Mutating a minibinder against Cryptosporangium peptide deformylase

The binder covers a patch of Cryptosporangium peptide deformylase made mostly of loops, drawn from the beginning, middle and end of the chain, where charged side chains mingle with hydrophobic ones and exposed backbone. The binder is a 75-residue minibinder with three helices.

Target sequence: MRRLGIAQLDDDPLLREPTVEFNLPAEVAVARRIVAELRARAADVRAVHAFRKGMGLAAPQIGFGRRVAIVHTPDVRGPIVLLNPRVVHRSAADEVRFEGCLSFFDVRGKVRRPVHLVVESQALDGTPRTTRFEGSLARLVAHEIDHLDGVLYCDRMAATDVLMPVEHYRATEAAGNY

Starting binder: PRPLTIHYLWVLYYRAKAHGSRARLRRLERIVEEALEEFRRRGGSATSPLDVSPDLSSEAVLAQLERLRAELRAD

Computed backbone of the complex, before any changes:
Amino acid sequence: MRRLGIAQLDDDPLLREPTVEFNLPAEVAVARRIVAELRARAADVRAVHAFRKGMGLAAPQIGFGRRVAIVHTPDVRGPIVLLNPRVVHRSAADEVRFEGCLSFFDVRGKVRRPVHLVVESQALDGTPRTTRFEGSLARLVAHEIDHLDGVLYCDRMAATDVLMPVEHYRATEAAGNY
Amino acid sequence: PRPLTIHYLWVLYYRAKAHGSRARLRRLERIVEEALEEFRRRGGSATSPLDVSPDLSSEAVLAQLERLRAELRAD
């Protein structure tokens, strides 16, 4: 991941800092540029790694302390762009699933997350947007918004749970299909 | 800056091992030893020197710290 230009946990303190929102539409030029960089870097990562349930990339992971992330899913063409996102509702219903992070890709861990989210964000022109996310997409969106708050998925793990080396995780997934 | 969590320390361990970085492993060992000393100083209270989630116990954090120390000393 470092060779693909993804900031690594042990090298970059920006990953643990909250981001700065864009003033939209005034900063549309810089927001559009960072979105383009996110899309290009995600394309580079996806060229060498398959992501069965999708992937996301947050601006801090490519060196920008700004409040934007993208999410790719296999079911949607093009990325979902999250500009100035804020979670405004989380379901009481939740689910425990394994997560991974491009900034420390060698491990996997179990994370409890709501199964439904409502997210307020903006279009590039500053127009407010409200979007409901469900299931694996809600998990992925929550993961990326956490990055924008300086929160890593390992910060959300129960202390009774352990990290698993990715090789061990892949052996478990192979037994349960891909 | 966000406080360090036990799982953050485990991420640092696995990454230092994967990269063969003895300097990072020794730094991590000092961090873990200091955390264990602080934990003992507080008498093993529910309040940990590491940030914990609301549904975690300090006993679980202590067990993870001791396990991590054992891994660091095995090298």

All structures and binding outcomes here are computational estimates, and none has been measured. Each mutant is built on and compared with the baseline, the best design so far. All mutations are in the binder.

In the P3I/L4F mutant, the binder's predicted hold on the target is weaker. Both positions lie in the opening loop. Pro3 makes a backbone hydrogen bond to target Arg16, whereas Ile3 only grazes it, and Phe4 gives up the faint contact Leu4 had there. The binder's Arg2 also comes away from target Gly150 and Val151, suggesting that the whole loop sits less well. The baseline stays.

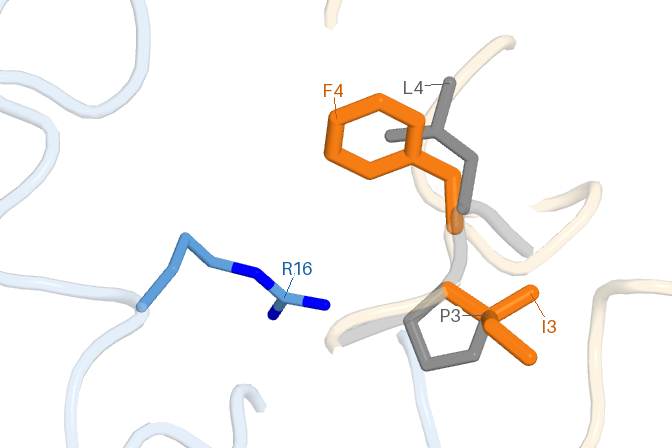
P3I/L4F beside target Arg16, with old side chains in gray, new ones in orange and target residues in blue. In every panel, a dashed line is a polar contact in that particular model; the text counts only contacts that most of the models share.

Bearing P3Q/W10H/R15E, the binder is predicted to bind far less strongly. No reliable bound structure emerges, so only the old contacts can guide us. Pro3 bonds to target Arg16, and in the first helix Trp10 brushes target Leu163 while Arg15 forms salt bridges with target Asp10 and Asp106. Glutamate between those aspartates would turn attraction into repulsion, a likely cause, though it is not tested alone. The mutant is dropped.

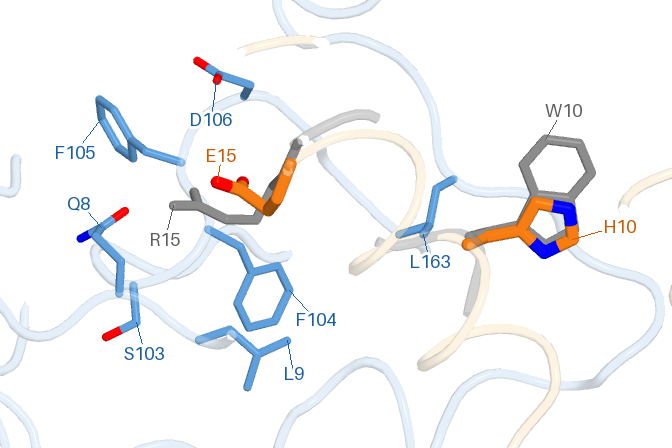
R15E and W10H with target Gln8, Leu9, Phe104, Asp106 and Leu163.

For L4P/W10Q/A18K, we'd expect binding to be stronger than the baseline's. Pro4 in the loop and Gln10 in the first helix remain as marginal as their predecessors. Further along that helix, Ala18 hardly reaches target Asp106, but the longer, positive Lys18 forms a salt bridge with it. Binder Leu12 also settles against target Leu9 and Asp10. The charge pair is the most evident explanation, though the other mutations may contribute. All three enter the baseline.

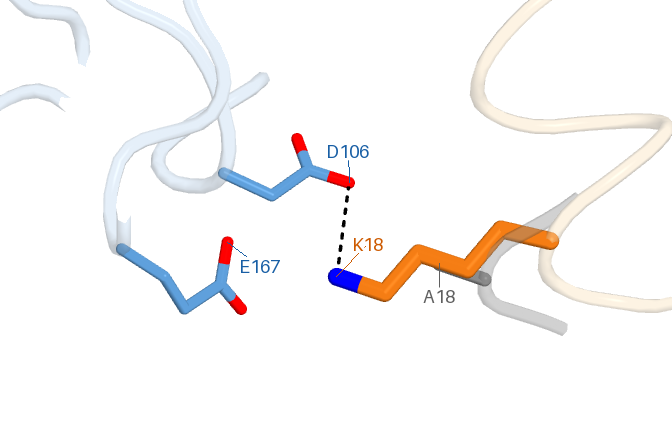
A18K with target Asp106 and Glu167.

The model suggests that P4F/Y8H leaves affinity lower than before. Phe4 now rests on target Arg16, and His8, in the first helix, keeps Tyr8's contacts with target Leu9, Arg16 and Leu152 while adding a hydrogen bond to Asp155. However, binder Pro3 loses its bond to target Arg16, and binder Thr5 its packing on Asp155. The new contacts may come at the expense of the loop's fit, and neither mutation is kept.

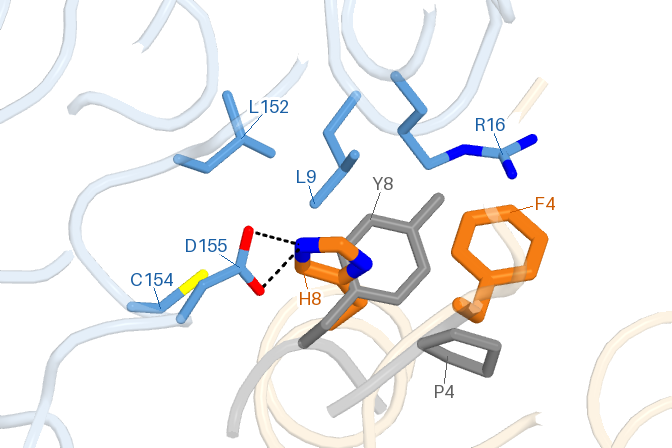
Y8H and P4F with target Leu9, Arg16, Leu152, Cys154 and Asp155.

In the Y8F/Q64A mutant, the computed hold on the target is about the same. Phe8 fills the same site as tyrosine and also touches target Cys154, so the hydroxyl appears dispensable. In the third helix, Ala64 gives up Gln64's hydrogen bond to the backbone of target Ala159. Either both changes matter little or they offset each other, and the baseline stands.

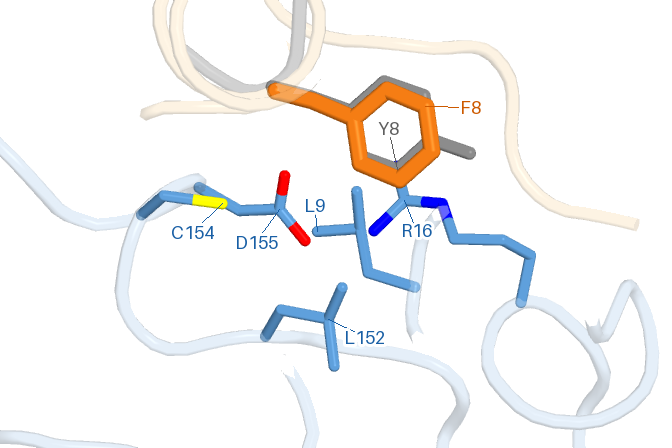
Y8F with target Leu9, Arg16, Leu152, Cys154 and Asp155.

With H7N/L56H, the binder is predicted to bind more strongly. In the first helix, His7 lies against target Cys154, Met157 and Ala159 and bonds to the backbone of Ala158 and Asp161. The smaller Asn7 keeps only the Cys154 contact and the Ala158 bond. His56, in the loop before the third helix, loses Leu56's packing on target Ala158 and Ala159, while binder Ile6 moves onto Ala159. A compact amide may suit this exposed backbone, but the contacts do not readily explain the gain. This becomes the baseline.

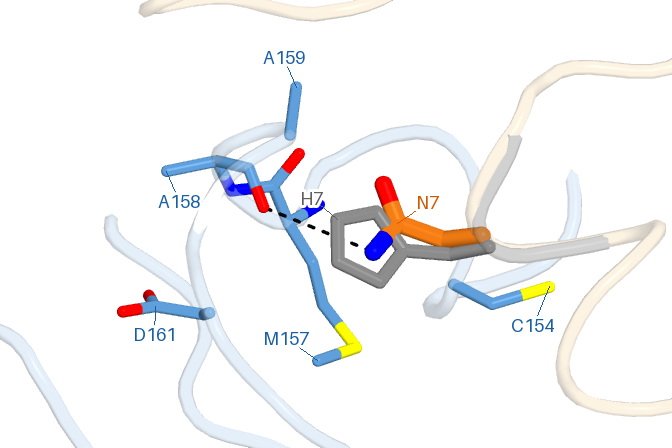
H7N with target Cys154, Met157, Ala158, Ala159 and Asp161.

For E34R/E38D, binding is expected to be stronger than the baseline's. Both positions are in the second helix, with no steady target contact before or after. Elsewhere, binder Asn7 adds a hydrogen bond to the backbone of target Met157, and binder Pro49 settles on Met157 and Ala158. Any effect is presumably indirect, perhaps through the fold or a more positive net charge facing an aspartate-rich surface. Both mutations are carried forward.

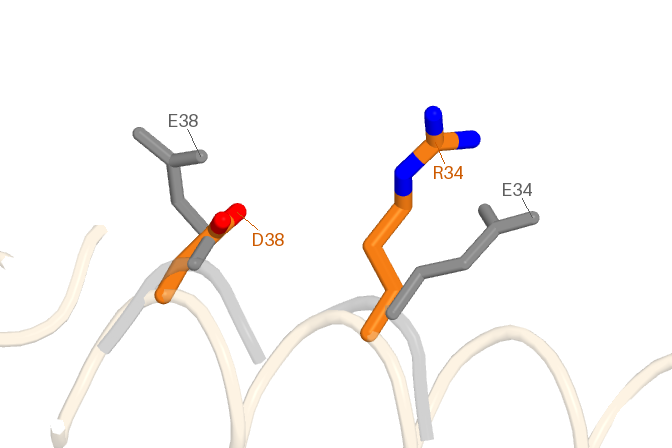
E34R/E38D, with no target residue near enough to draw.

Modelling puts affinity with N7A/Y8F/R24Q far lower than before. Ala7 still touches target Cys154 but cannot make asparagine's hydrogen bonds to the backbone of Met157 and Ala158. In the second helix, neutral Gln24 loses Arg24's salt bridges to target Asp10 and Asp11. Phe8 preserves the tyrosine's contacts and was tolerated earlier, so the lost polar interactions are the likelier cause. The baseline is retained.

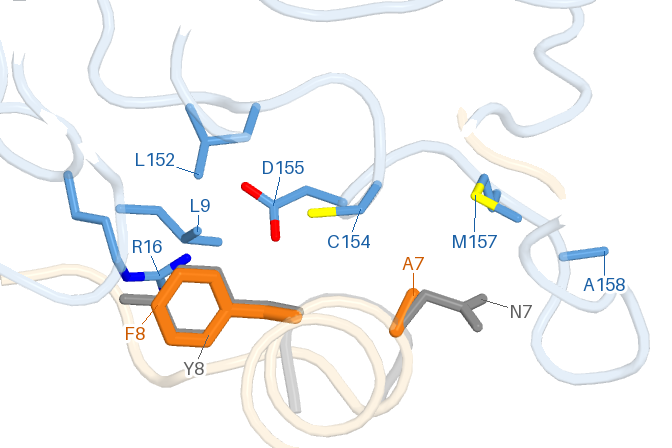
Y8F and N7A with target Leu9, Arg16, Leu152, Cys154, Met157 and Ala158.

In the P4D/I6V/Y14E mutant, the predicted hold is far weaker. The complex cannot be modelled with confidence. In the baseline, Pro4 skims target Arg16, while in the first helix Ile6 rests on target Ala159 and Tyr14 on Asp106, Val107 and Pro165. Glu14 would replace a broad ring with a negative charge near Asp106, a plausible liability, although the three effects cannot be separated. None is kept.

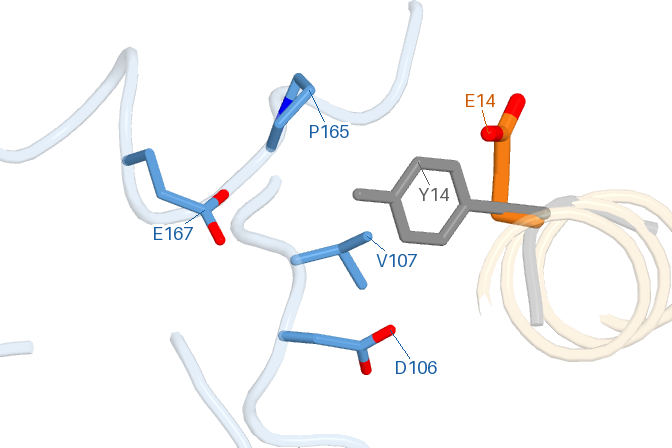
Y14E with target Asp106, Val107, Pro165 and Glu167.

Carrying P3L/L50Q/D51E, the binder is expected to bind less strongly. Leu3 preserves the backbone bond to target Arg16. In the long loop after the second helix, Leu50 packs on target Val151 and Asp155 and pairs its backbone with that of Asp155. Gln50 does none of this, and Glu51 loses Asp51's slight contact with target Arg156. The leucine side chain may be what holds this loop in bonding position. The baseline stays.

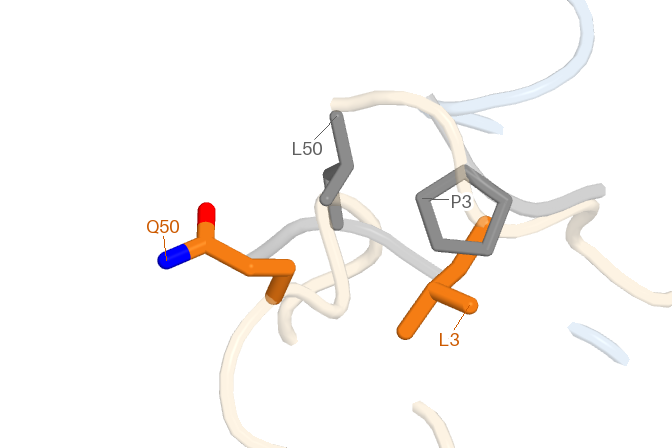
L50Q and P3L, with the old binder laid onto the new pose and no target residue near enough to draw.

For D55N/D75Q, we'd expect binding roughly on par with the baseline's. Asp55, in the long loop, only skirts target Ala158, and Asn55 has no lasting contact. Position 75, at the chain's end, is clear of the target in both forms. Removing these peripheral negative charges seems to matter little, which cautions against net charge alone as an explanation for E34R/E38D. The mutations are not adopted.

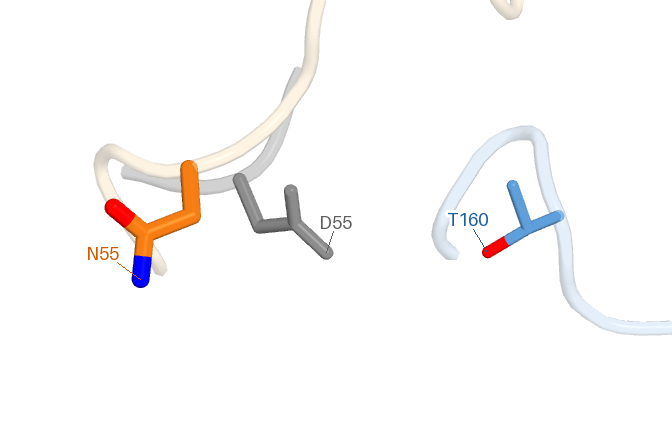
D55N near target Thr160.

The model suggests that L50N/H56L lowers affinity. Asn50 loses leucine's packing on target Val151 and Asp155, along with the backbone bond, and merely brushes Arg156. Restoring Leu56 does not restore its original packing on target Ala158 and Ala159, and binder Pro49 lifts off Met157 and Ala158. Again the long loop seems to loosen without Leu50, and the mutant is set aside.

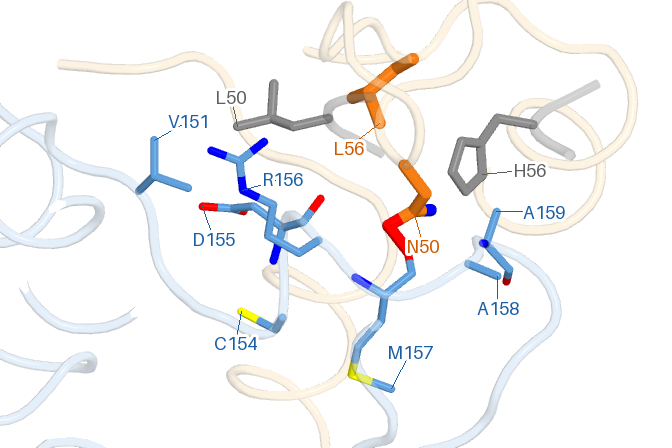
L50N/H56L with target Val151, Asp155, Arg156, Met157, Ala158 and Ala159.

In the Q10L/S53T mutant, the modelled hold on the target is weaker. Leu10 makes no more of target Leu163 than glutamine does, despite being hydrophobic. Thr53, in the long loop, loses Ser53's light touch on target Arg112. The clearer change is that binder Pro49 leaves target Met157, Ala158 and Ala159, perhaps because branched threonine alters the loop's shape. The baseline is unchanged.

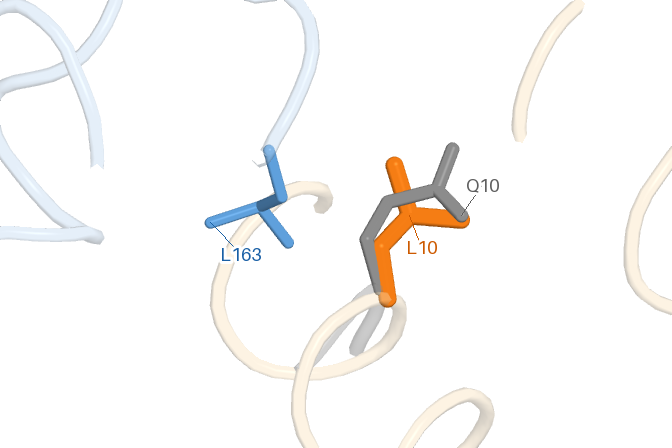
Q10L beside target Leu163.

Bearing P1Q/L62A, the binder is predicted to bind less strongly. At the start of the chain, Gln1 keeps proline's contact with target Arg16 and adds Pro13 and Glu17. Position 62, in the third helix, stays off the target either way. The contacts do not account for the decline, though trimming Leu62 could weaken the binder's own packing. Neither mutation is kept.

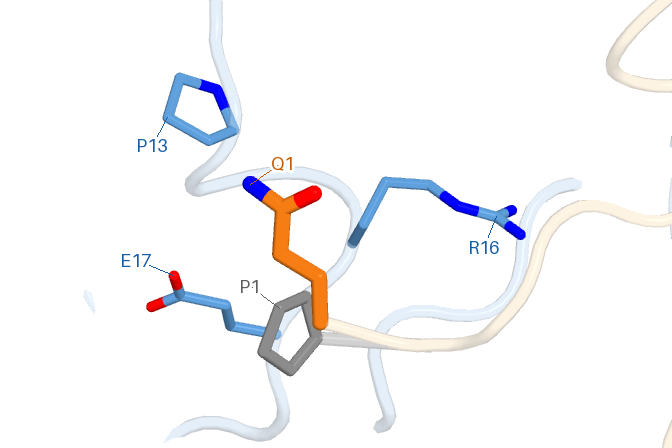
P1Q with target Pro13, Arg16 and Glu17.

For Y14H/L50V, expected binding is weaker than the baseline's. His14 keeps a ring against target Val107 and Pro165 and hydrogen-bonds to Asp106. Val50, although hydrophobic, loses the contacts with target Val151 and Asp155, and binder Pro49 slips off Met157 and Ala158. Position 50 may therefore need leucine's length and shape as well as its nonpolar character. The baseline stays.

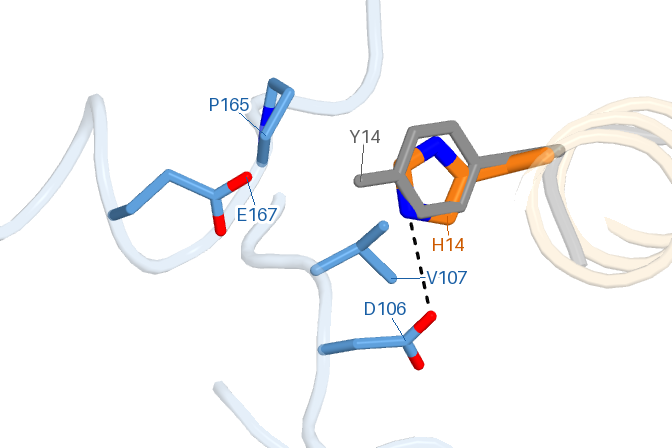
Y14H with target Asp106, Val107, Pro165 and Glu167.

The model has N7M/Y14Q leaving affinity lower than before. Met7 spreads over target Cys154, Met157, Ala159 and Leu163 but forfeits asparagine's hydrogen bonds to the target backbone. Gln14 leaves the tyrosine's site on target Asp106, Val107 and Pro165 for Leu163. Broader packing at position 7 apparently cannot cover the combined losses, and the mutant is dropped.

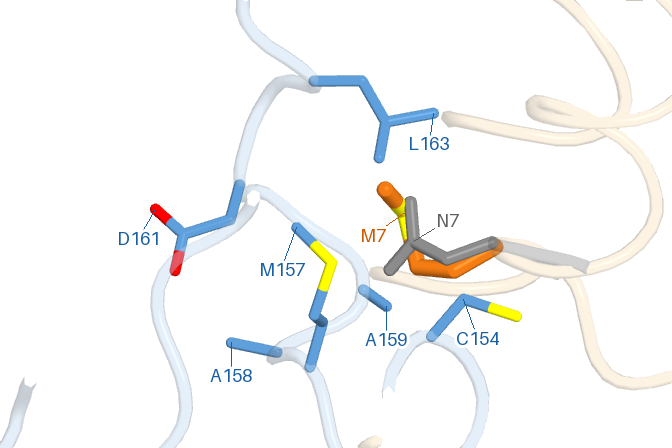
N7M with target Cys154, Met157, Ala158, Ala159, Asp161 and Leu163.

In the L12F/H56V mutant, the predicted hold is weaker. Phe12, in the first helix, meets the same target Leu9 and Asp10 as leucine, and Val56 is as peripheral as histidine. Meanwhile, the binder's Arg2 loses its hydrogen bond to the backbone of target Asp149 and approaches the like-charged Arg16, and binder Asn7 and Pro49 lose packing on Met157. The bulkier ring may nudge the binder out of place. The baseline is retained.

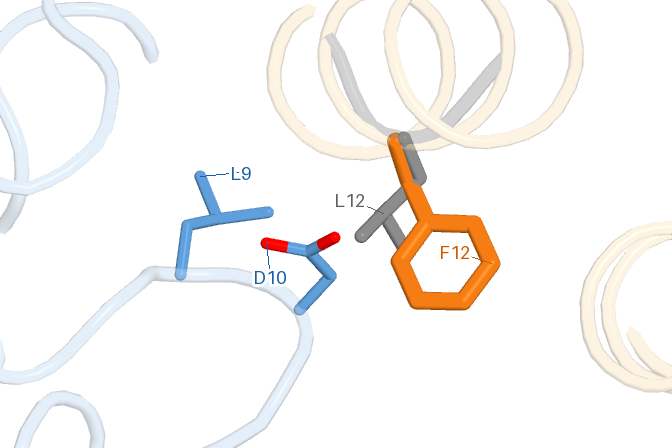
L12F with target Leu9 and Asp10.

With R2I/L12I/R15A, the binder is expected to bind far less strongly. In the opening loop, Ile2 keeps the backbone pairing with target Arg16 but loses the Asp149 bond and Val151 contact. Ile12 packs much as leucine does. Ala15 surrenders everything Arg15 provides: salt bridges to target Asp10 and Asp106, a hydrogen bond to Gln8, and packing on Leu9 and Phe104. That is probably the main cost, and it outweighs any relief from removing a positive charge near the target's own Arg2. The mutant is discarded.

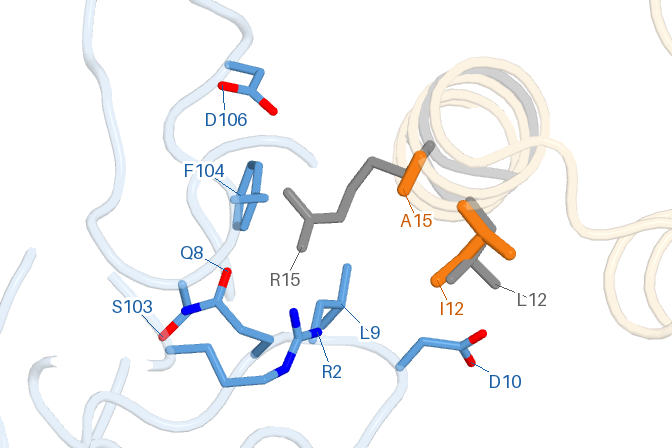
R15A and L12I with target Arg2, Gln8, Leu9, Asp10, Phe104 and Asp106.

The best design overall is the baseline reached with E34R/E38D. It carries L4P/H7N/W10Q/A18K/E34R/E38D/L56H and is predicted to bind far more strongly than the starting binder, with a confidently modelled interface.

Final binder: PRPPTINYLQVLYYRAKKHGSRARLRRLERIVERALEDFRRRGGSATSPLDVSPDHSSEAVLAQLERLRAELRAD

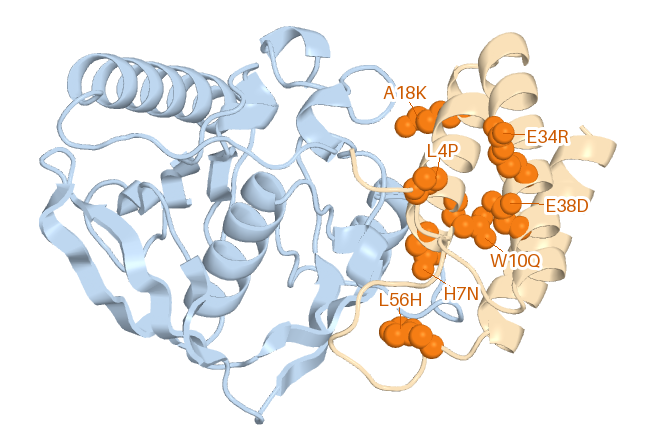
The final complex, with the target in pale blue, the binder in pale orange and side chains that differ from the start as orange spheres.

Because every mutant combines mutations, preferences at single positions remain inferences. The predictions favor positive side chains facing the target's aspartates: binder Arg15 between Asp10 and Asp106, Lys18 at Asp106, and Arg24 at Asp10 and Asp11. Beside these they favor a nonpolar face on the first helix, with tyrosine or phenylalanine at position 8 against target Leu9 and Leu152, Val11 against Leu9 and Phe104, and Leu12 against Leu9. Binder Tyr14 covers target Val107 and Pro165, and position 7 appears to need a hydrogen-bonding side chain such as asparagine for the backbone of target Met157 and Ala158.

The predictions also favor keeping both binder loops seated, with Arg2 and Pro3 bonded to target Arg16, Leu50 on Val151 and Asp155, and Pro49 along Met157 to Ala159. They argue against acidic residues at positions 14 and 15, removing the charge at 15 or 24, phenylalanine at 4 or 12, and glutamine, asparagine or valine in place of Leu50.